User: An arginine on one strand of this target, a cupin type-2 domain-containing protein from Desulfarculaceae, meets the binder through both a salt bridge and a backbone hydrogen bond. The binder is a nanobody, numbered sequentially along its chain.

Target: MLHKKADQLGFFTAQDGCLLAEVLHPSNDPMAGEISLARACLPPGQSTTPHRLEFLEIYYVLRGRGVLHQDGQAQEVGPESCVYLPPGSRQWIENTGLDDLVFLCVCHPAWRAEGDHPA

Starting nanobody: QVQLVESGGGLVQPGGRLRLSCAASGFTSNINTMQWYRQSPGTERELVAAILLSRDRTDYGDSVKGRFTISRDNAKTTVYLEMNSLKPEDTATYYCSAINLGFDYWGRGTQVTVSS

A model of the two together, with the target as the first chain:
Amino acid sequence: MLHKKADQLGFFTAQDGCLLAEVLHPSNDPMAGEISLARACLPPGQSTTPHRLEFLEIYYVLRGRGVLHQDGQAQEVGPESCVYLPPGSRQWIENTGLDDLVFLCVCHPAWRAEGDHPA
Amino acid sequence: QVQLVESGGGLVQPGGRLRLSCAASGFTSNINTMQWYRQSPGTERELVAAILLSRDRTDYGDSVKGRFTISRDNAKTTVYLEMNSLKPEDTATYYCSAINLGFDYWGRGTQVTVSS
């Protein structure tokens, strides 16, 4: 069993501008498989910069309100929202609320920098 | 190690004033938001005031607008609640709250009692 608590993890500013912790990643953790899970936080009034991933991404919102953008489409999101983004999507998310926007990011294959491109 | 410590509560007559303080310590990163909540027995906790520390943006519950003011010190580690024109319905336990990296932190609360 691999158990981790997000409030004990290090957070850093990701390339897209969100505050991020890598919760589960094969490069950091004794785990099998090709999946990664990160916890992202976007303070009020902030947005990520648009980017494309060579892999799929799932957003699962835990807290706050925002708008997720995919290839010119926009979807309002809030707690318990789940959004699937296929590989190659031009994507970014904005915090439209007065609270922190917090979401999980699941990638398959596991996130890697060479597969994450500014768009 | 993370602590929020409220002070300044007490007993006051209607029309009076109080100033609450909340000192934050033990945080390893900048706090984004600090808040005051209050709760009377048998009710849900209600937002009284909030300050977004990076922009000094404030917000207030409808029942306290124009009477209460939230502010902070220059170091952004202490917030204050100036309470004027106090009413019996302001009687509650007042809690300081902080949001940091999307996690909630709470103080133990300070009692404010407004009665003649």
């Amino acid at each position: 069993m691999l158990h981790k608590k997000a409030d004990q993890l290090g957070f850093f500013t990701a390339q897209d501008g969100c505050l991020l912790a890598e919760v589960l990643h094969p490069s950091n953790d004794p785990m099998a498989g090709e999946i990664s899970l990160a916890r992202a936080c976007l303070p009020p009034g902030q947005s990520t910069t648009p980017h494309r991933l060579e892999f799929l991404e799932i957003y699962y919102v835990l807290r706050g309100r925002g708008v997720l953008h995919q290839d010119g489409q926009a979807q309002e999101v809030g707690p318990e929202s789940c959004v699937y983004l296929p590989p190659g999507s031009r994507q970014w998310i904005e915090n439209t609320g007065l609270d922190d926007l917090v979401f999980l990011c699941v990638c398959h294959p596991a996130w890697r920098a060479e597969g994450d491109h500014p768009a | 190690q993370v602590q929020l410590v409220e002070s300044g509560g007490g007993l006051v007559q209607p029309g009076g004033r109080l100033r609450l303080s909340c000192a934050a310590s033990g945080f390893t990163s900048n706090i984004n938001t600090m808040q005051w909540y209050r709760q009377s027995p048998g009710t849900e906790r209600e937002l009284v005031a909030a300050i977004l520390l990076s922009r000094d943006r404030t917000d207030y519950g409808d029942s306290v607008k124009g009477r209460f003011t939230i502010s902070r010190d220059n170091a952004k580690t202490t917030v204050y609640l100036e309470m004027n024109s106090l009413k019996p319905e302001d009687t509650a336990t007042y809690y300081c709250s902080a949001i940091n990296l999307g996690f909630d932190y709470w103080g133990r609360g300070t009692q404010v009692t407004v009665s003649s």

What surrounds that arginine?

Model: It is the target's R63, near D100, and the binder's CDR3 reaches from there to the target's R39, F11 and L19. CDR1 and CDR2 touch the target's P43 and P44. All structures and binding effects here are predicted by computation rather than measured.

User: In CDR3, L101 touches the target's F11, L19 and R39, and F103 touches its A6, D7, F11 and R39. Say whether L101F with F103L raises predicted binding.

Model: It doesn't; it lowers it. The mutant has no reliable pose, so neither replacement can be singled out.

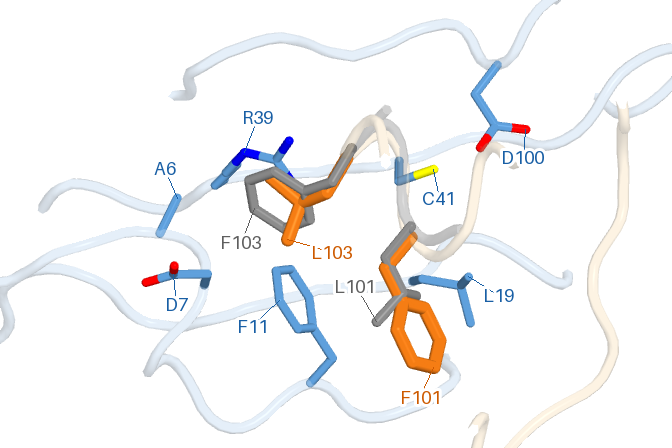
L101F and F103L near the target's F11, L19 and R39, with old side chains gray, new ones orange and target residues blue. Here and below, any dashes link polar atoms that lie close in one sampled model; the text goes by what most predictions agree on, which may be fewer bonds.

User: S29 in CDR1 makes no lasting contact. Would S29F make the binder better?

Model: Probably, yes, and this mutant becomes the incumbent, the best design so far. F29 rests against the target's F11 and L19. Burying that hydrophobic surface likely outweighs a lost backbone hydrogen bond from G102 to the target's R39.

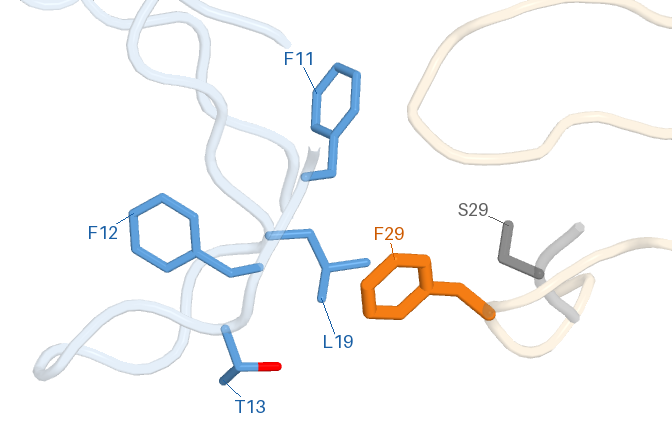
S29F beside the target's F11, F12 and L19.

User: T33 in CDR1 grazes the target's P44 and L98, while G102 in CDR3 hydrogen-bonds through its backbone to the target's R63 and D100. Is the T33I, G102S mutant predicted to be the better binder?

Model: No, predicted far worse, with no dependable pose. Serine may crowd the backbone's close approach, though T33I could contribute.

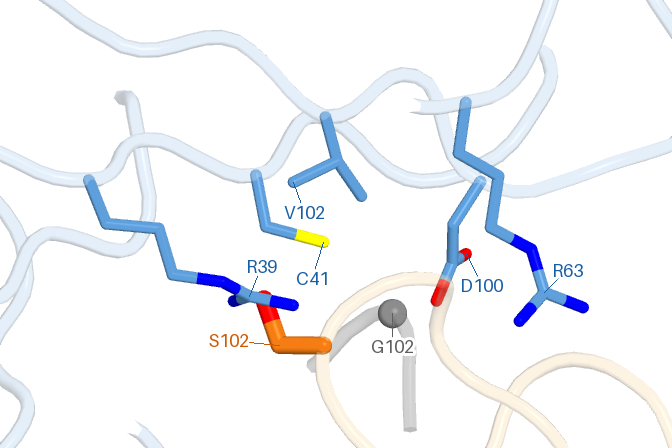
G102S overlaid on the earlier pose, near the target's R39, R63 and D100.

User: F29 lies against the target's F11 and L19, and the binder's N100 brushes the target's D100. Is F29W with N100D harmful or helpful?

Model: Harmful, the predictions suggest. W29 additionally reaches the target's F12, but the new aspartate sits by the target's D100. Charge repulsion or tryptophan's bulk could be responsible.

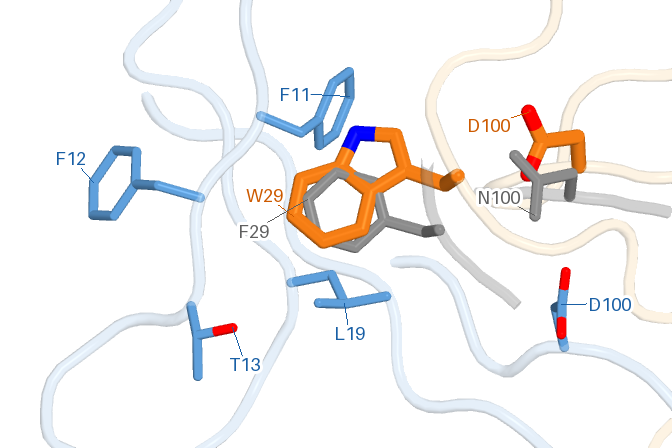
F29W and N100D with the target's F11, F12, L19 and D100.

User: F29 and F103 both contact the target's F11. If F29I and F103Y were adopted, would they be worth keeping?

Model: No, predicted binding declines. Y103 hydrogen-bonds to the target's R39 and D7 backbone, but I29 only skims its F11 and L19, and I99 loses contact with its R63. Thinner packing may outweigh the new bonds.

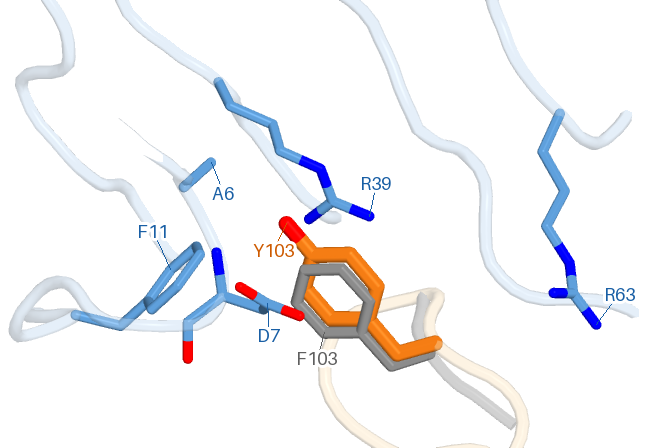
F103Y among the target's D7, F11 and R39.

User: Neither S54 nor R55 in CDR2 holds a steady contact. Is binding impaired by S54N with R55M?

Model: Not at all; it's predicted to be enhanced, and both join the incumbent. M55 settles on the target's P44, F29 gains its F12, and N54 stays free. Methionine plausibly suits proline's nonpolar ring, although the replacements aren't separated.

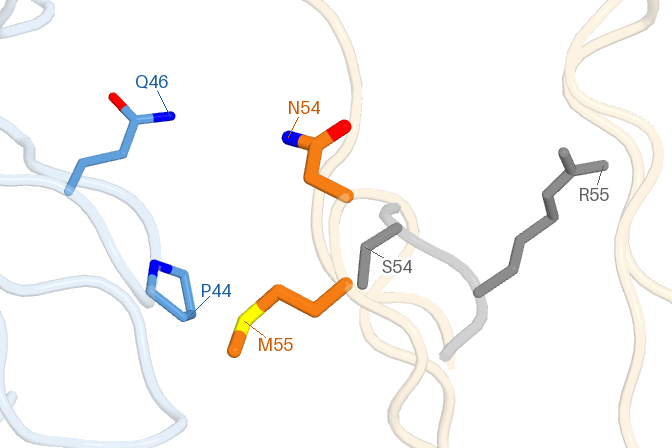
S54N and R55M near the target's P44 and Q46, with the old binder overlaid on the new pose.

User: T33 lightly touches the target's P44 and L98, and I99 in CDR3 leans on its D100. Say whether T33L with I99R raises predicted binding.

Model: It doesn't; it lowers it. R99 forms a salt bridge with the target's D99 but also approaches its positive R63, and repulsion may cancel the benefit. L33 makes only glancing contact, while N54 gains a hydrogen bond to the target's P44 backbone.

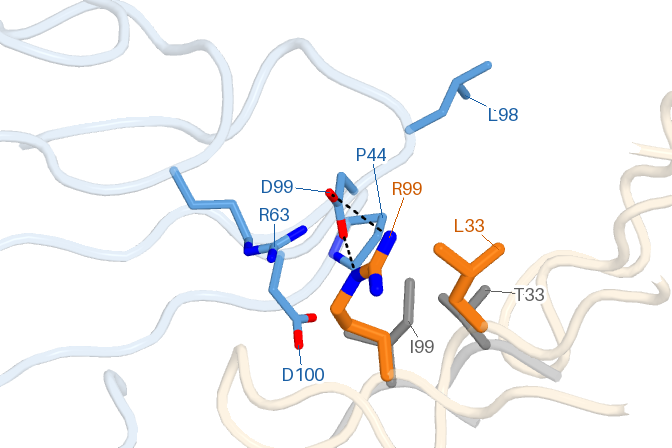
T33L and I99R near the target's R63, L98, D99 and D100.

User: L52 in CDR2 contacts the target's P44 and L98, and F103 still sits against its A6, D7, F11 and R39. Would L52F with F103Y make the binder better?

Model: Probably, yes, and both are carried forward. F52 keeps only the target's L98, which M55 now reaches too. Y103 again bonds to the target's R39 and D7 backbone, this time with F29 present. Either those bonds or the packing around L98 could explain the gain.

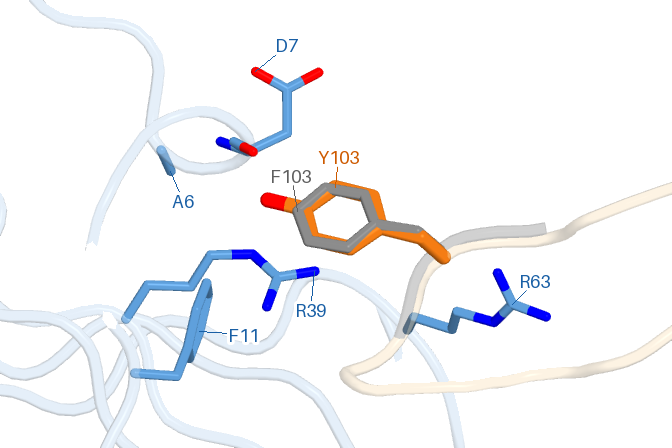
F103Y beside the target's D7, F11 and R39.

User: G102 keeps its backbone bonds to the target's R63 and D100. Is the G102A mutant predicted to be the better binder?

Model: No, predicted far worse, without a trustworthy pose. Only a methyl group is added, so the position probably lacks room or needs a backbone shape that favors glycine.

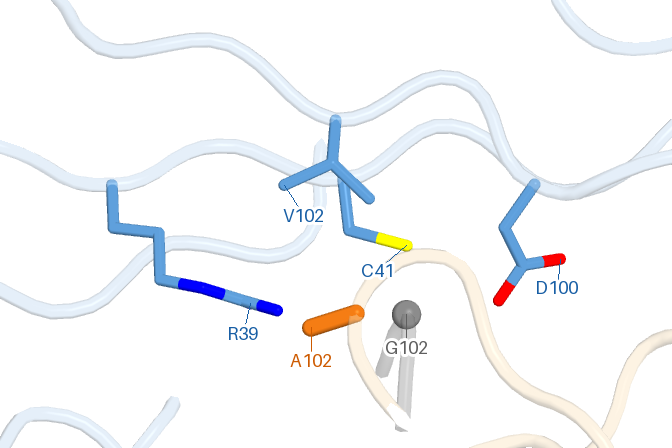
G102A overlaid on the earlier pose, near the target's R39, C41 and V102.

User: R57 in CDR2 rests on the target's L98, and Y103 packs and hydrogen-bonds around its D7, F11 and R39. Is R57Y with Y103E harmful or helpful?

Model: Very harmful, apparently, and no convincing pose emerges. Glutamate would remove the ring and bring negative charge near the target's D7, though R57Y may share the blame.

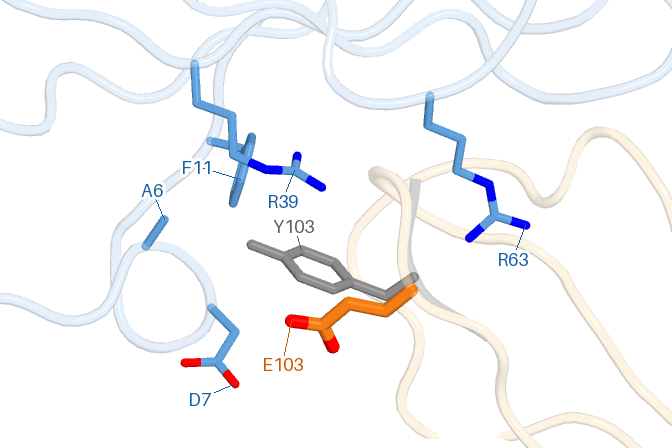
Y103E overlaid on the earlier pose, near the target's D7, F11 and R39.

User: R57 touches the target's L98, and D104 in CDR3 forms the salt bridge with its R63. Would R57L with D104E be worth keeping?

Model: No, predicted binding declines sharply. L57 keeps its contact, but E104 loses the bridge, perhaps through its extra length. N32 and T33 gain contacts while F29, M55 and I99 lose some, suggesting the binder shifts.

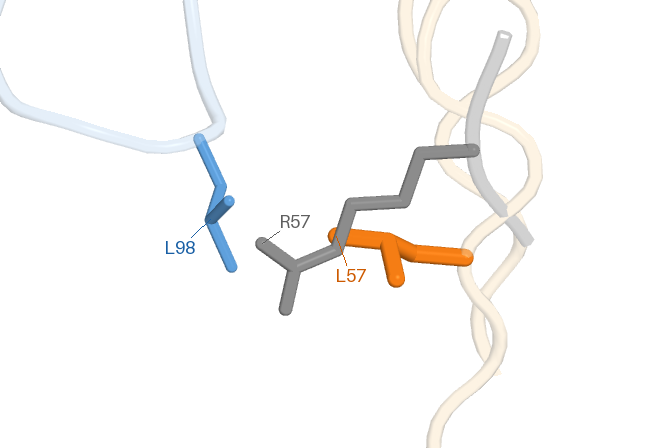
R57L beside the target's L98.

User: I99 contacts the target's D100, and Y103 its D7, F11 and R39. Is binding impaired by I99R with Y103L?

Model: Yes, severely in the prediction, which finds no settled pose. Leucine lacks tyrosine's ring and hydroxyl, and arginine may again be repelled by the target's R63.

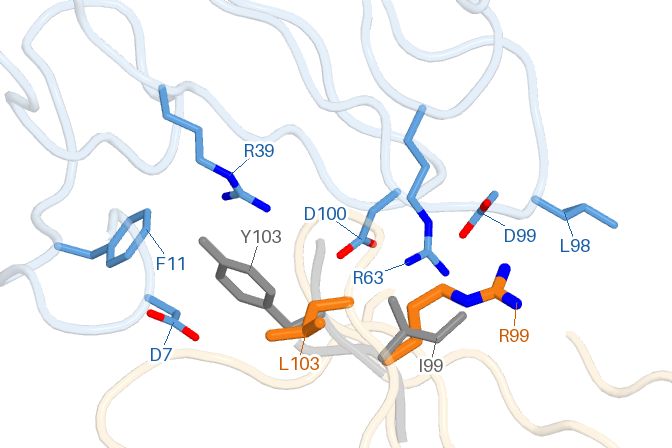
I99R and Y103L overlaid on the earlier pose, near the target's F11, R39, R63 and D100.

User: Say whether I99T alone, at that contact with the target's D100, raises predicted binding.

Model: It doesn't; binding is about flat, and the incumbent keeps I99. Threonine preserves the contact, probably because it is similarly branched.

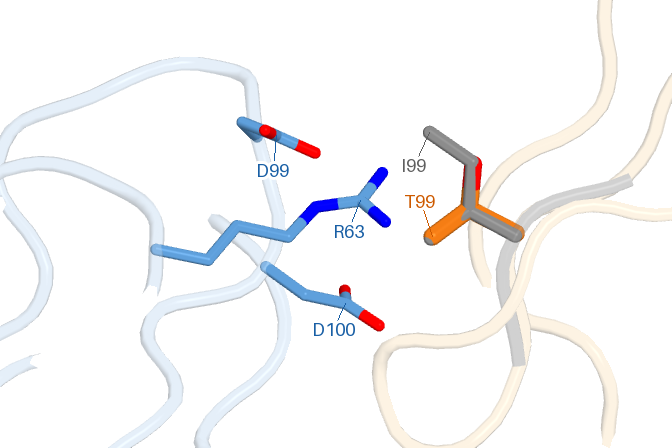
I99T near the target's R63, D99 and D100.

User: Would R57F alone, where arginine lies on the target's L98, make the binder better?

Model: Probably not; it looks worse. F57 still touches the target's L98, so the contacts don't explain the decline.

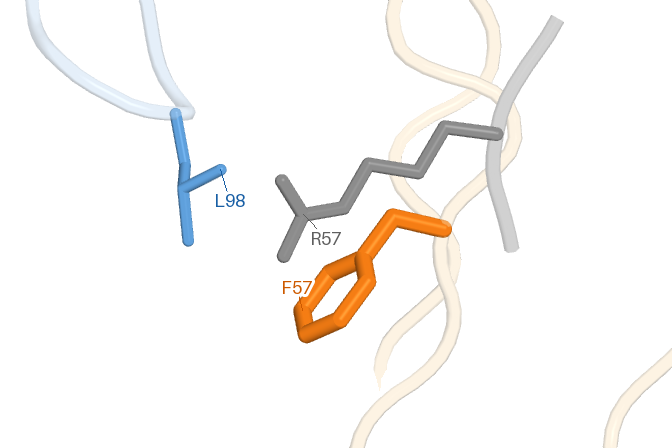
R57F beside the target's L98.

User: G102 and D104 both bond to the target's R63. Is the G102N, D104E mutant predicted to be the better binder?

Model: No, predicted far worse, and its placement is uncertain. Both replacements add bulk where the fit to that arginine seems exacting.

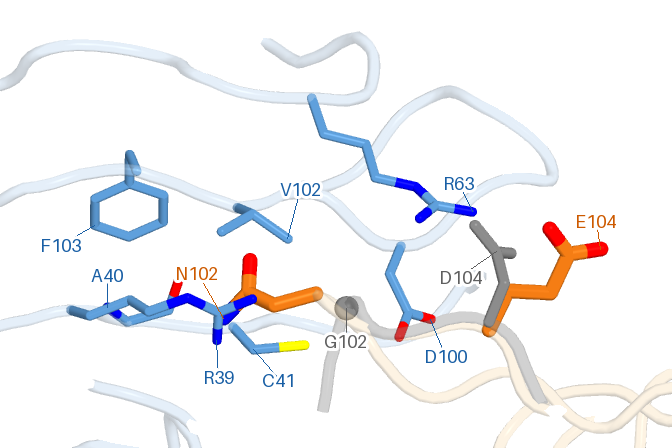
G102N and D104E overlaid on the earlier pose, near the target's R39, R63 and D100.

User: F29 covers the target's F11, F12 and L19, and G102 bonds to its R63 and D100. Is F29Y with G102L harmful or helpful?

Model: Very harmful, the predictions suggest, with no credible pose. Since even alanine is poorly tolerated at 102, leucine could suffice to explain it, leaving tyrosine's effect unknown.

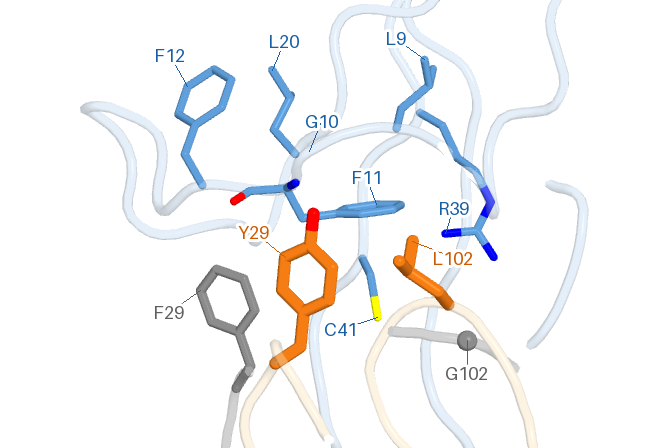
F29Y and G102L overlaid on the earlier pose, near the target's F11, F12 and R39.

User: Which design comes out best?

Model: The incumbent carrying S29F, L52F, S54N, R55M and F103Y. It is predicted to bind far better than the start, with a confidently modelled interface.

Final nanobody: QVQLVESGGGLVQPGGRLRLSCAASGFTFNINTMQWYRQSPGTERELVAAIFLNMDRTDYGDSVKGRFTISRDNAKTTVYLEMNSLKPEDTATYYCSAINLGYDYWGRGTQVTVSS

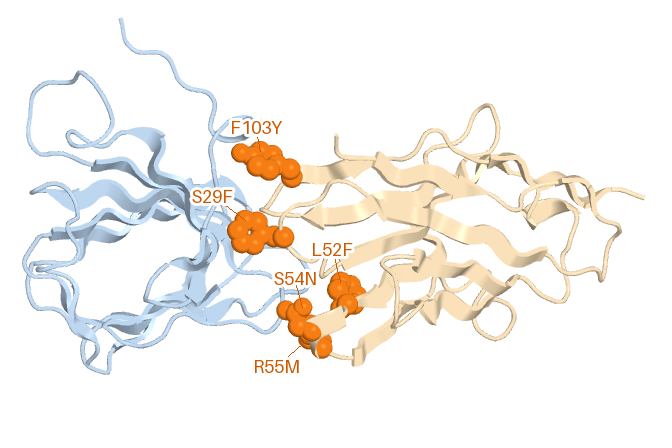
The final complex, target pale blue and binder pale orange, with side chains that differ from the start as orange spheres.

User: What does this target want from a binder?

Model: The predictions favor phenylalanine at 29, beside L101, covering the target's F11, F12 and L19. They favor glycine at 102 and aspartate at 104 to engage the target's R63, and an aromatic ring at 103, where tyrosine can also hydrogen-bond. In CDR2, the best design sets F52, M55 and R57 against the target's L98, with M55 and N54 meeting its P44. Position 99 accepts isoleucine or threonine.

The clearest things to avoid are a side chain at 102 and phenylalanine at 57. Arginine at 99, glutamate at 104 and nonaromatic residues at 103 also look unfavorable, though each appears only alongside another replacement.